# Designing a minibinder against a Larkinella lipocalin-like domain

The binder covered a patch of strands and loops on a lipocalin-like domain-containing protein from Larkinella. This surface mixed small and hydrophobic residues with polar and acidic ones. The starting design, a helical minibinder of 63 residues, faced it with its third and fourth helices.

Target sequence: MNTTTFRLVRLLIWLHCSALLGISCHRAPVKESGEDTNVLVGSWEKVSPAKCSQIYPDVIEFSANGVYQTQSELTSVPMAWDAGTYEVDRQIVKIANALEVSKTYRFVIKNGMVTFEDEQGCQVPYRRM

Starting binder sequence: MAALLARLRRDDAYRMAYFQARGIREPQDLYRLFRENGYTGAERSAFFRIVNEYLDQRDRQQQ

Co-folded model of the target and the binder:
């Protein structure tokens, strides 16, 4: 009697947990492939003085939560990236600023460096900090 | 506004209650909050830093 009752209770708990987990997972996995390869997480320091790269920050930090933050000494210059969200899909990152203006950038990571390429073909290299 | 941001930075319980009441589940939800409230660029940037802490705190508590 107790053994049979215990197994039935265990099964009911299992079914409820599975249903709840299914609902939670359904809301969570928006970017399955991007999350598996989120190689941008961390802090990066710009290493290029190229004129076309002046609108990009000196330092950018990507958090695992999908938030990025930046630091730059050029506070009076409108920056392409200031703070907001980002989403990685393979070798492309979509970066949104604080005003919800977003653009996509191709990137390549090699030897502790990431190089972003913008729509005008500007190459913006950053070194991992 | 400075008082609100300062409290969100320093008070873990208030931060949790504040973002939970506003349905913030992921960073992108902040853009909805901004459309509703008209915050400045500097205020929006501060919110993104604070929400990062909120989401980490929430994930630690759900683990």
């Amino acid at each position: 009697m107790n053994t049979t009752t215990f197994r039935l209770v265990r099964l009911l708990i299992w079914l409820h947990c599975s249903a709840l987990l299914g609902i939670s997972c359904h809301r969570a996995p928006v970017k399955e492939s991007g999350e598996d390869t989120n190689v941008l997480v961390g802090s990066w320091e710009k290493v290029s003085p190229a004129k076309c790269s002046q609108i990009y920050p000196d330092v950018i930090e990507f958090s695992a939560n999908g938030v990025y933050q930046t630091q730059s000494e050029l506070t009076s210059v409108p920056m392409a990236w200031d703070a907001g969200t980002y989403e990685v899909d393979r070798q492309i990152v979509k970066i949104a600023n604080a005003l919800e203006v977003s653009k996509t950038y191709r990137f390549v990571i090699k030897n502790g460096m990431v190089t972003f390429e913008d729509e005008q073909g500007c190459q913006v290299p950053y070194r991992r900090m | 506004m400075a008082a609100l941001l300062a409290r969100l930075r320093r008070d873990d319980a208030y931060r949790m209650a504040y973002f939970q009441a506003r349905g913030i589940r992921e960073p992108q939800d902040l853009y909805r909050l901004f459309r509703e409230n008209g915050y400045t660029g500097a205020e929006r940037s501060a919110f993104f830093r604070i929400v990062n802490e909120y989401l980490d705190q929430r994930d630690r508590q759900q683990q």

All structures were computed, and each effect reflects how a structure prediction rated the interface, with nothing measured. Each variant was compared with the parent sequence, meaning the best design up to that point. Mutations always refer to the binder.

## 1. Ser45→Val

Ser45→Val was predicted to strengthen binding greatly. On helix 4, serine had only grazed target Ala83 and Ala98, whereas valine packed against target Asp82 and Ala83. Binder Arg49 also gained a hydrogen bond to the backbone of target Thr70. The branched, nonpolar side chain probably filled space that serine left open. This variant became the parent sequence.

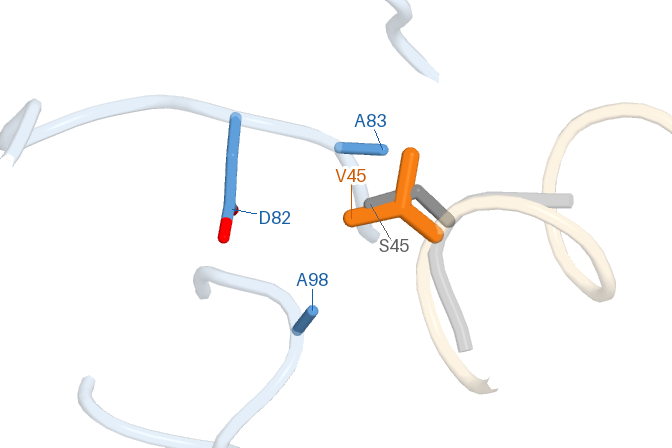
Ser45→Val beside target Asp82, Ala83 and Ala98, with the old side chain gray, the new one orange and target residues blue. Throughout, dashed lines are the polar contacts of just the one model drawn; only those that persist from model to model count as bonds in the text.

## 2. Val45→Tyr, Phe48→Ser, Asp59→Trp

These mutations brought a large predicted loss, and no reliable pose emerged. In the parent sequence, Phe48 lay across target Val67, Ala83, Gly84 and Thr85, while Asp59 had no stable contact. Serine may have left that patch uncovered, or tyrosine may have crowded the space that held valine.

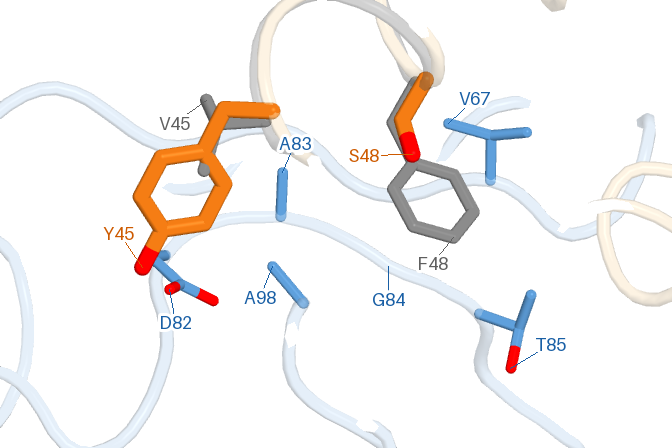
Phe48→Ser and Val45→Tyr, overlaid on the parent's pose, near target Val67, Asp82, Ala83, Gly84 and Thr85.

## 3. Gln28→Leu, Leu55→Ile

This pair was expected to hurt considerably. Gln28, on helix 3, had packed against target Thr85, and Leu55, on helix 4, against target Asn65. Both replacements made only glancing contact, and binder Asn52 lost its hydrogen bond to target Ser63. Isoleucine branches closer to the backbone than leucine, which may have altered the fit.

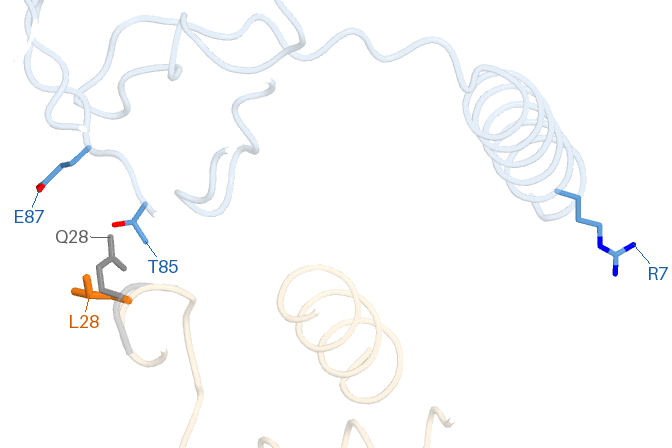
Gln28→Leu near target Arg7, Thr85 and Glu87.

## 4. Ala21→Ser, Tyr31→Arg

The variant was predicted to be highly damaging. Position 21 made no lasting contact either way. Tyr31 had hydrogen-bonded to the backbone of target Thr85 and Asn97 and packed against Thr85, Ala98 and Glu100.

Arginine hydrogen-bonded to target Thr85 and the backbone of Ala96 and Asn97, but packed only against Glu100. Binder Gln28 gained a hydrogen bond to target Thr85, while binder Arg44 lost its bond to target Ala98. New polar contacts apparently could not replace the ring's packing.

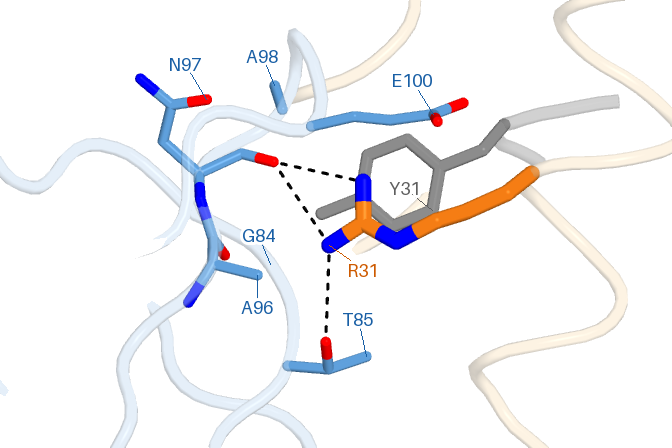
Tyr31→Arg among target Thr85, Ala96, Asn97, Ala98 and Glu100.

## 5. Gln28→Glu, Arg58→Lys

Together, these were predicted to weaken binding sharply, leaving the binder's placement uncertain. Arg58 had no regular target contact, so suspicion fell on position 28, beside target Thr85. A negative charge there might have been repelled by nearby target Glu87.

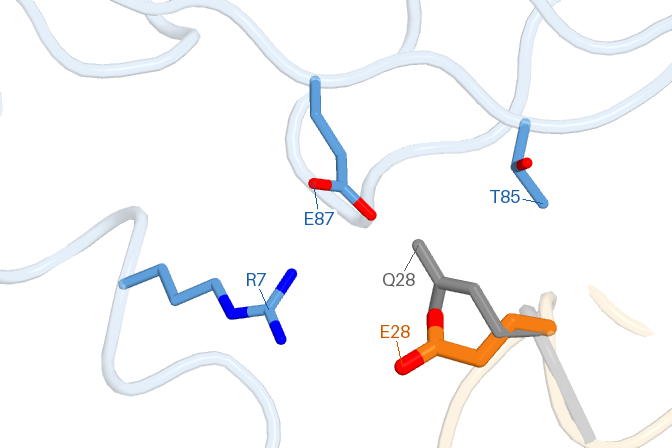
Gln28→Glu, overlaid on the parent's pose, near target Arg7, Thr85 and Glu87.

## 6. Arg44→Ala, Leu55→Val, Asp56→Gly

A large predicted loss followed, with no dependable pose. Arg44 had packed against target Ala98 and Leu99 and hydrogen-bonded to the Ala98 backbone. Leu55 had rested on target Asn65, which Asp56 brushed. Shortening these side chains probably removed support at both ends of helix 4, and glycine may have loosened the helix itself.

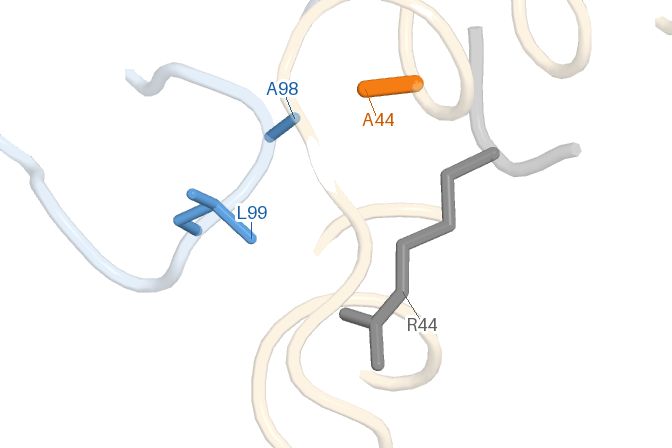
Arg44→Ala beside target Ala98 and Leu99.

## 7. Gln28→Asn, Tyr31→Lys, Phe48→Asp

This combination was expected to hurt badly, and the binder could not be placed with confidence. All the original side chains had packed against target Thr85. Exchanging the aromatic rings for charged groups and shortening the glutamine likely dismantled the centre of the interface.

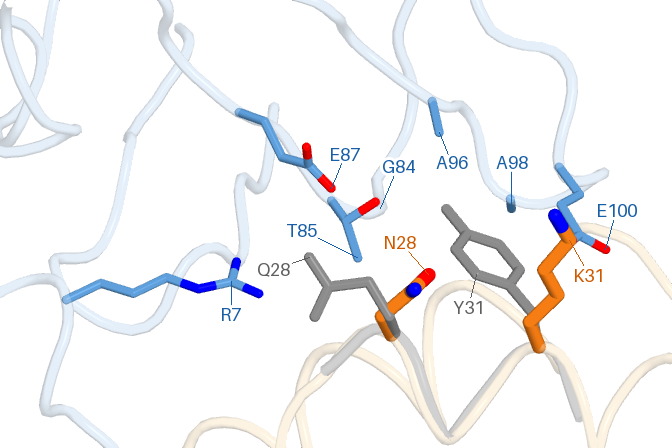
Tyr31→Lys and Gln28→Asn, overlaid on the parent's pose, near target Thr85, Glu87, Ala98 and Glu100.

## 8. Gly41→Ala, Val51→Ile, Asn52→Ser

These helix 4 mutations were predicted to be advantageous. Gly41 had skimmed target Ala98, whereas alanine packed against target Leu99. Position 51 stayed in faint contact with target Val67. Asn52 had hydrogen-bonded to target Ser63, Asn65 and Gln69; serine bonded to Asn65, including a backbone hydrogen bond, and packed against Val67.

Binder Arg44 and Arg49 lost their bonds to the target backbone. Closer packing or alanine's preference for helices may have outweighed this, although no mutation could be credited alone. The variant became the parent sequence.

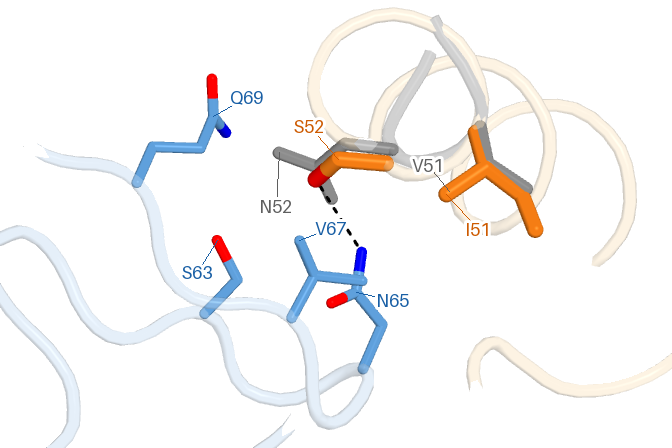
Asn52→Ser and Val51→Ile near target Ser63, Asn65, Val67 and Gln69.

## 9. Pro27→Tyr, Arg49→Met

The pair was predicted to weaken binding severely and gave no trustworthy pose. Pro27 had sat against target Val67, and Arg49 against target Gln69. Tyrosine may have been too bulky for proline's place, while methionine removed a charge beside a polar residue.

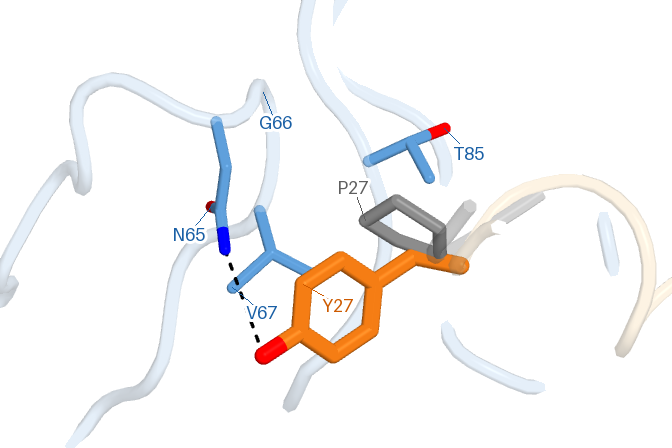
Pro27→Tyr near target Asn65, Gly66, Val67 and Thr85.

## 10. Phe34→Leu, Arg44→Ile, Arg49→Met

The result was a large predicted loss, without a reliable pose. Phe34 had lightly touched target Ala98, Arg44 had packed against target Ala98 and Leu99, and Arg49 against target Gln69. Nonpolar replacements may have lacked arginine's reach and charge. Arg49→Met was shared with variant 9 but was never isolated.

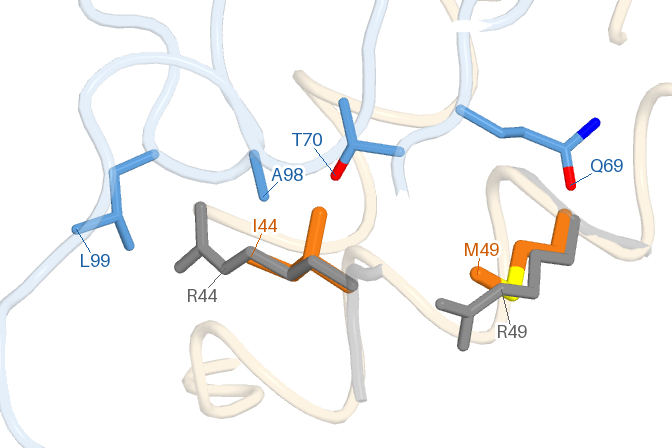
Arg49→Met and Arg44→Ile, overlaid on the parent's pose, near target Gln69, Thr70, Ala98 and Leu99.

## 11. Ser52→Ala, Leu55→Ile

These changes were predicted to be very damaging. Alanine lost serine's hydrogen bonds to target Asn65 and its packing against Val67, only brushing Asn65 and Gln69. Ile55 still packed against target Asn65, but binder Phe48 lost its packing on target Val67 and Thr85. The serine hydroxyl may have helped position the helix, although Leu55→Ile had also accompanied the loss in variant 3.

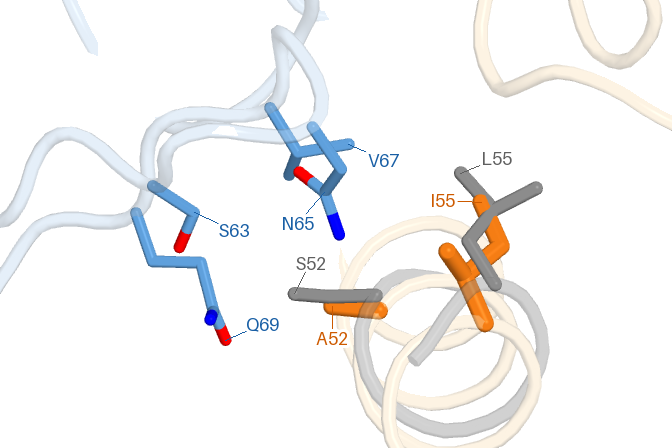
Ser52→Ala and Leu55→Ile near target Ser63, Asn65, Val67 and Gln69.

## 12. Pro27→Ser

This mutation was predicted to weaken binding. Proline had packed against target Val67, whereas serine merely skimmed target Asn65, Gly66, Val67 and Thr85. Binder Arg44 regained its hydrogen bond to target Ala98, which did not compensate. Proline's compact, nonpolar ring seemed better matched to the valine.

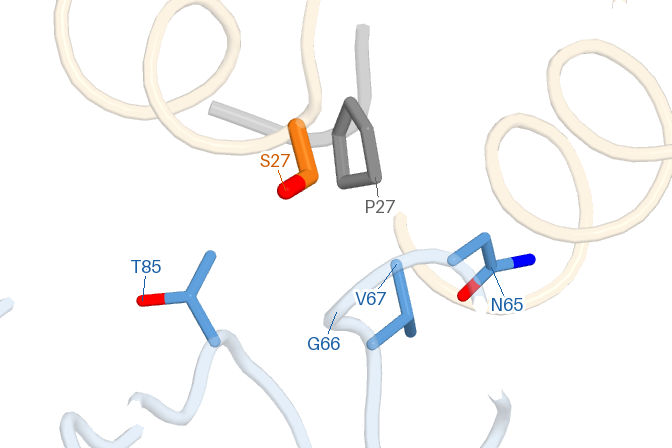
Pro27→Ser near target Asn65, Gly66, Val67 and Thr85.

## 13. Arg35→His, Leu55→Lys

The variant was expected to hurt substantially. Arg35, on helix 3, had formed a salt bridge with target Glu100; histidine, shorter and mostly neutral, made only a hydrogen bond. Lys55 kept leucine's packing against target Asn65, but binder Ser52 lost its backbone hydrogen bond there and its packing on target Val67. Either disturbance could have contributed.

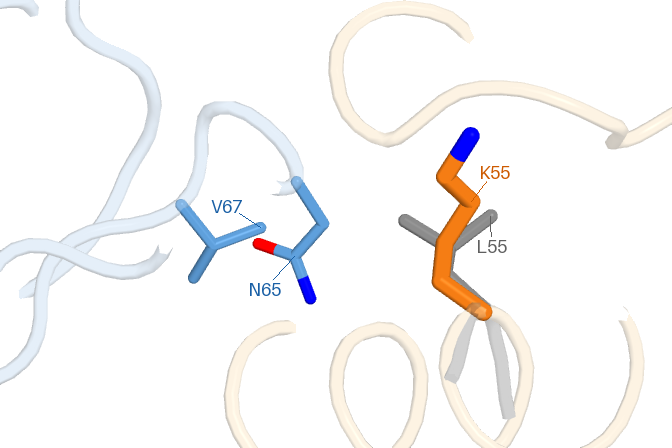
Leu55→Lys beside target Asn65 and Val67.

## 14. Gln28→Trp, Arg35→His, Ala41→Gly

This set produced a large predicted loss. Despite its bulk, Trp28 hardly reached target Thr85. His35 made no stable contact in place of the salt bridge, and Gly41 traded packing on target Leu99 for a light touch on Ala98. Binder Ser52 lost the same contacts as in variant 13, though Arg44 recovered its bond to target Ala98. The interface appeared to loosen along both helices.

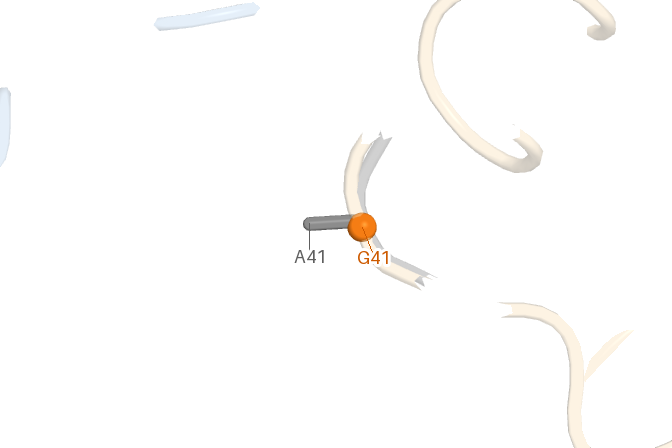
Ala41→Gly, with the old binder overlaid on the new pose and no target residue close enough to draw.

## 15. Gln28→Leu, Ala41→Met

The pair was predicted to be damaging. Leu28 maintained packing against target Thr85, while Met41 added target Ala98 to alanine's contact with Leu99. Binder Tyr31 also gained packing on target Ala98. However, binder Val45 lost its packing on target Asp82, and Phe48 on target Thr85. The larger methionine may have nudged helix 4 out of position.

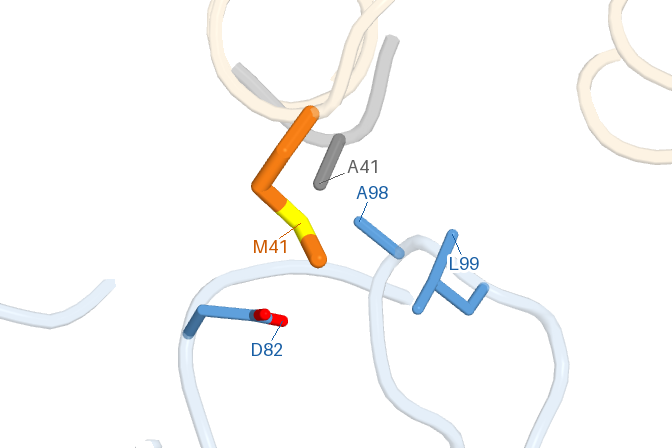
Ala41→Met near target Asp82, Ala98 and Leu99.

## 16. Arg15→Met, Phe48→Leu

These mutations were predicted to weaken binding greatly. Position 15, on helix 2, had no steady contact before or after. Leu48 kept target Ala83 and Gly84 and reached Ala98, but gave up Val67 and Thr85. Binder Pro27 gained packing on target Thr85, and Arg44 bonded to target Ala98. Leucine was probably too small to span the patch covered by the phenyl ring.

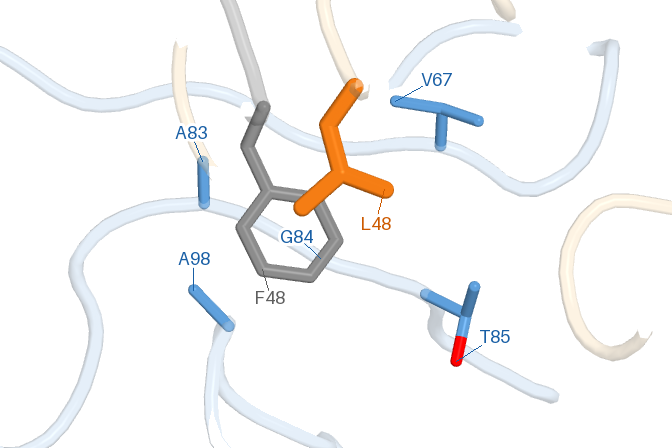
Phe48→Leu among target Val67, Ala83, Gly84, Thr85 and Ala98.

## 17. Arg9→Gln, Gln57→Ile

This pair gave a predicted gain. Neither position 9, on helix 1, nor position 57, on helix 4, made stable target contact before or after. Binder Arg44 regained its hydrogen bond to target Ala98, but so it had in several losing variants, so the contacts did not explain the result. The variant became the parent sequence.

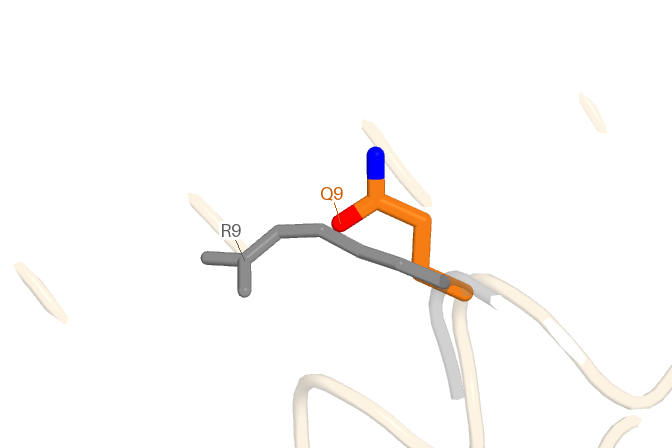
Arg9→Gln, with no target residue close enough to draw.

## The final design

Variant 17 was the best overall, with a confidently modelled interface and a large predicted gain over the start. It carried Arg9→Gln, Gly41→Ala, Ser45→Val, Val51→Ile, Asn52→Ser and Gln57→Ile.

Final binder sequence: MAALLARLQRDDAYRMAYFQARGIREPQDLYRLFRENGYTAAERVAFFRIISEYLDIRDRQQQ

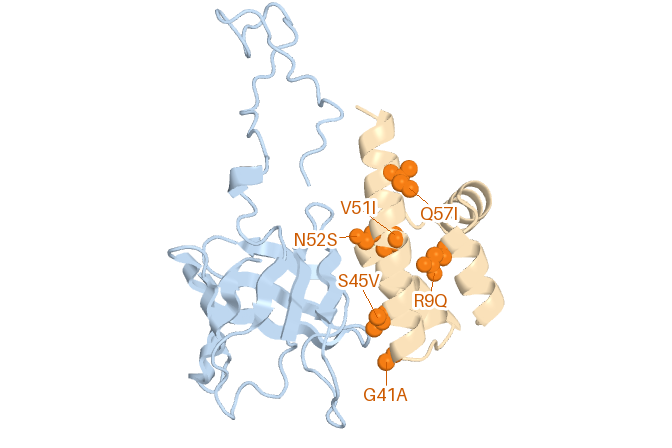
The final complex, with the target pale blue, the binder pale orange and side chains that differ from the start as orange spheres.

## What this target wants from a binder

The predictions favored aromatic rings at the centre: binder Phe48 across target Val67 and Ala83 to Thr85, and binder Tyr31 packing near target Thr85 while hydrogen-bonding to the backbone. Compact binder residues suited the surrounding close contacts, with Pro27 on target Val67, Ala41 near target Leu99, Val45 on target Asp82 and Ala83, and Ser52 bonded to target Asn65.

The favored designs also kept binder Arg35 paired with target Glu100, Arg44 along target Ala98 and Leu99, Arg49 on target Gln69, Gln28 on target Thr85, and Leu55 and Asp56 beside target Asn65.

The predictions argued against replacing the central rings, removing the interface arginines, substituting Gln28 or Leu55, or putting bulky residues at binder positions 27, 41 and 45. Most of that evidence came from combined mutations; only the preferences for valine over serine at 45 and proline over serine at 27 were tested alone.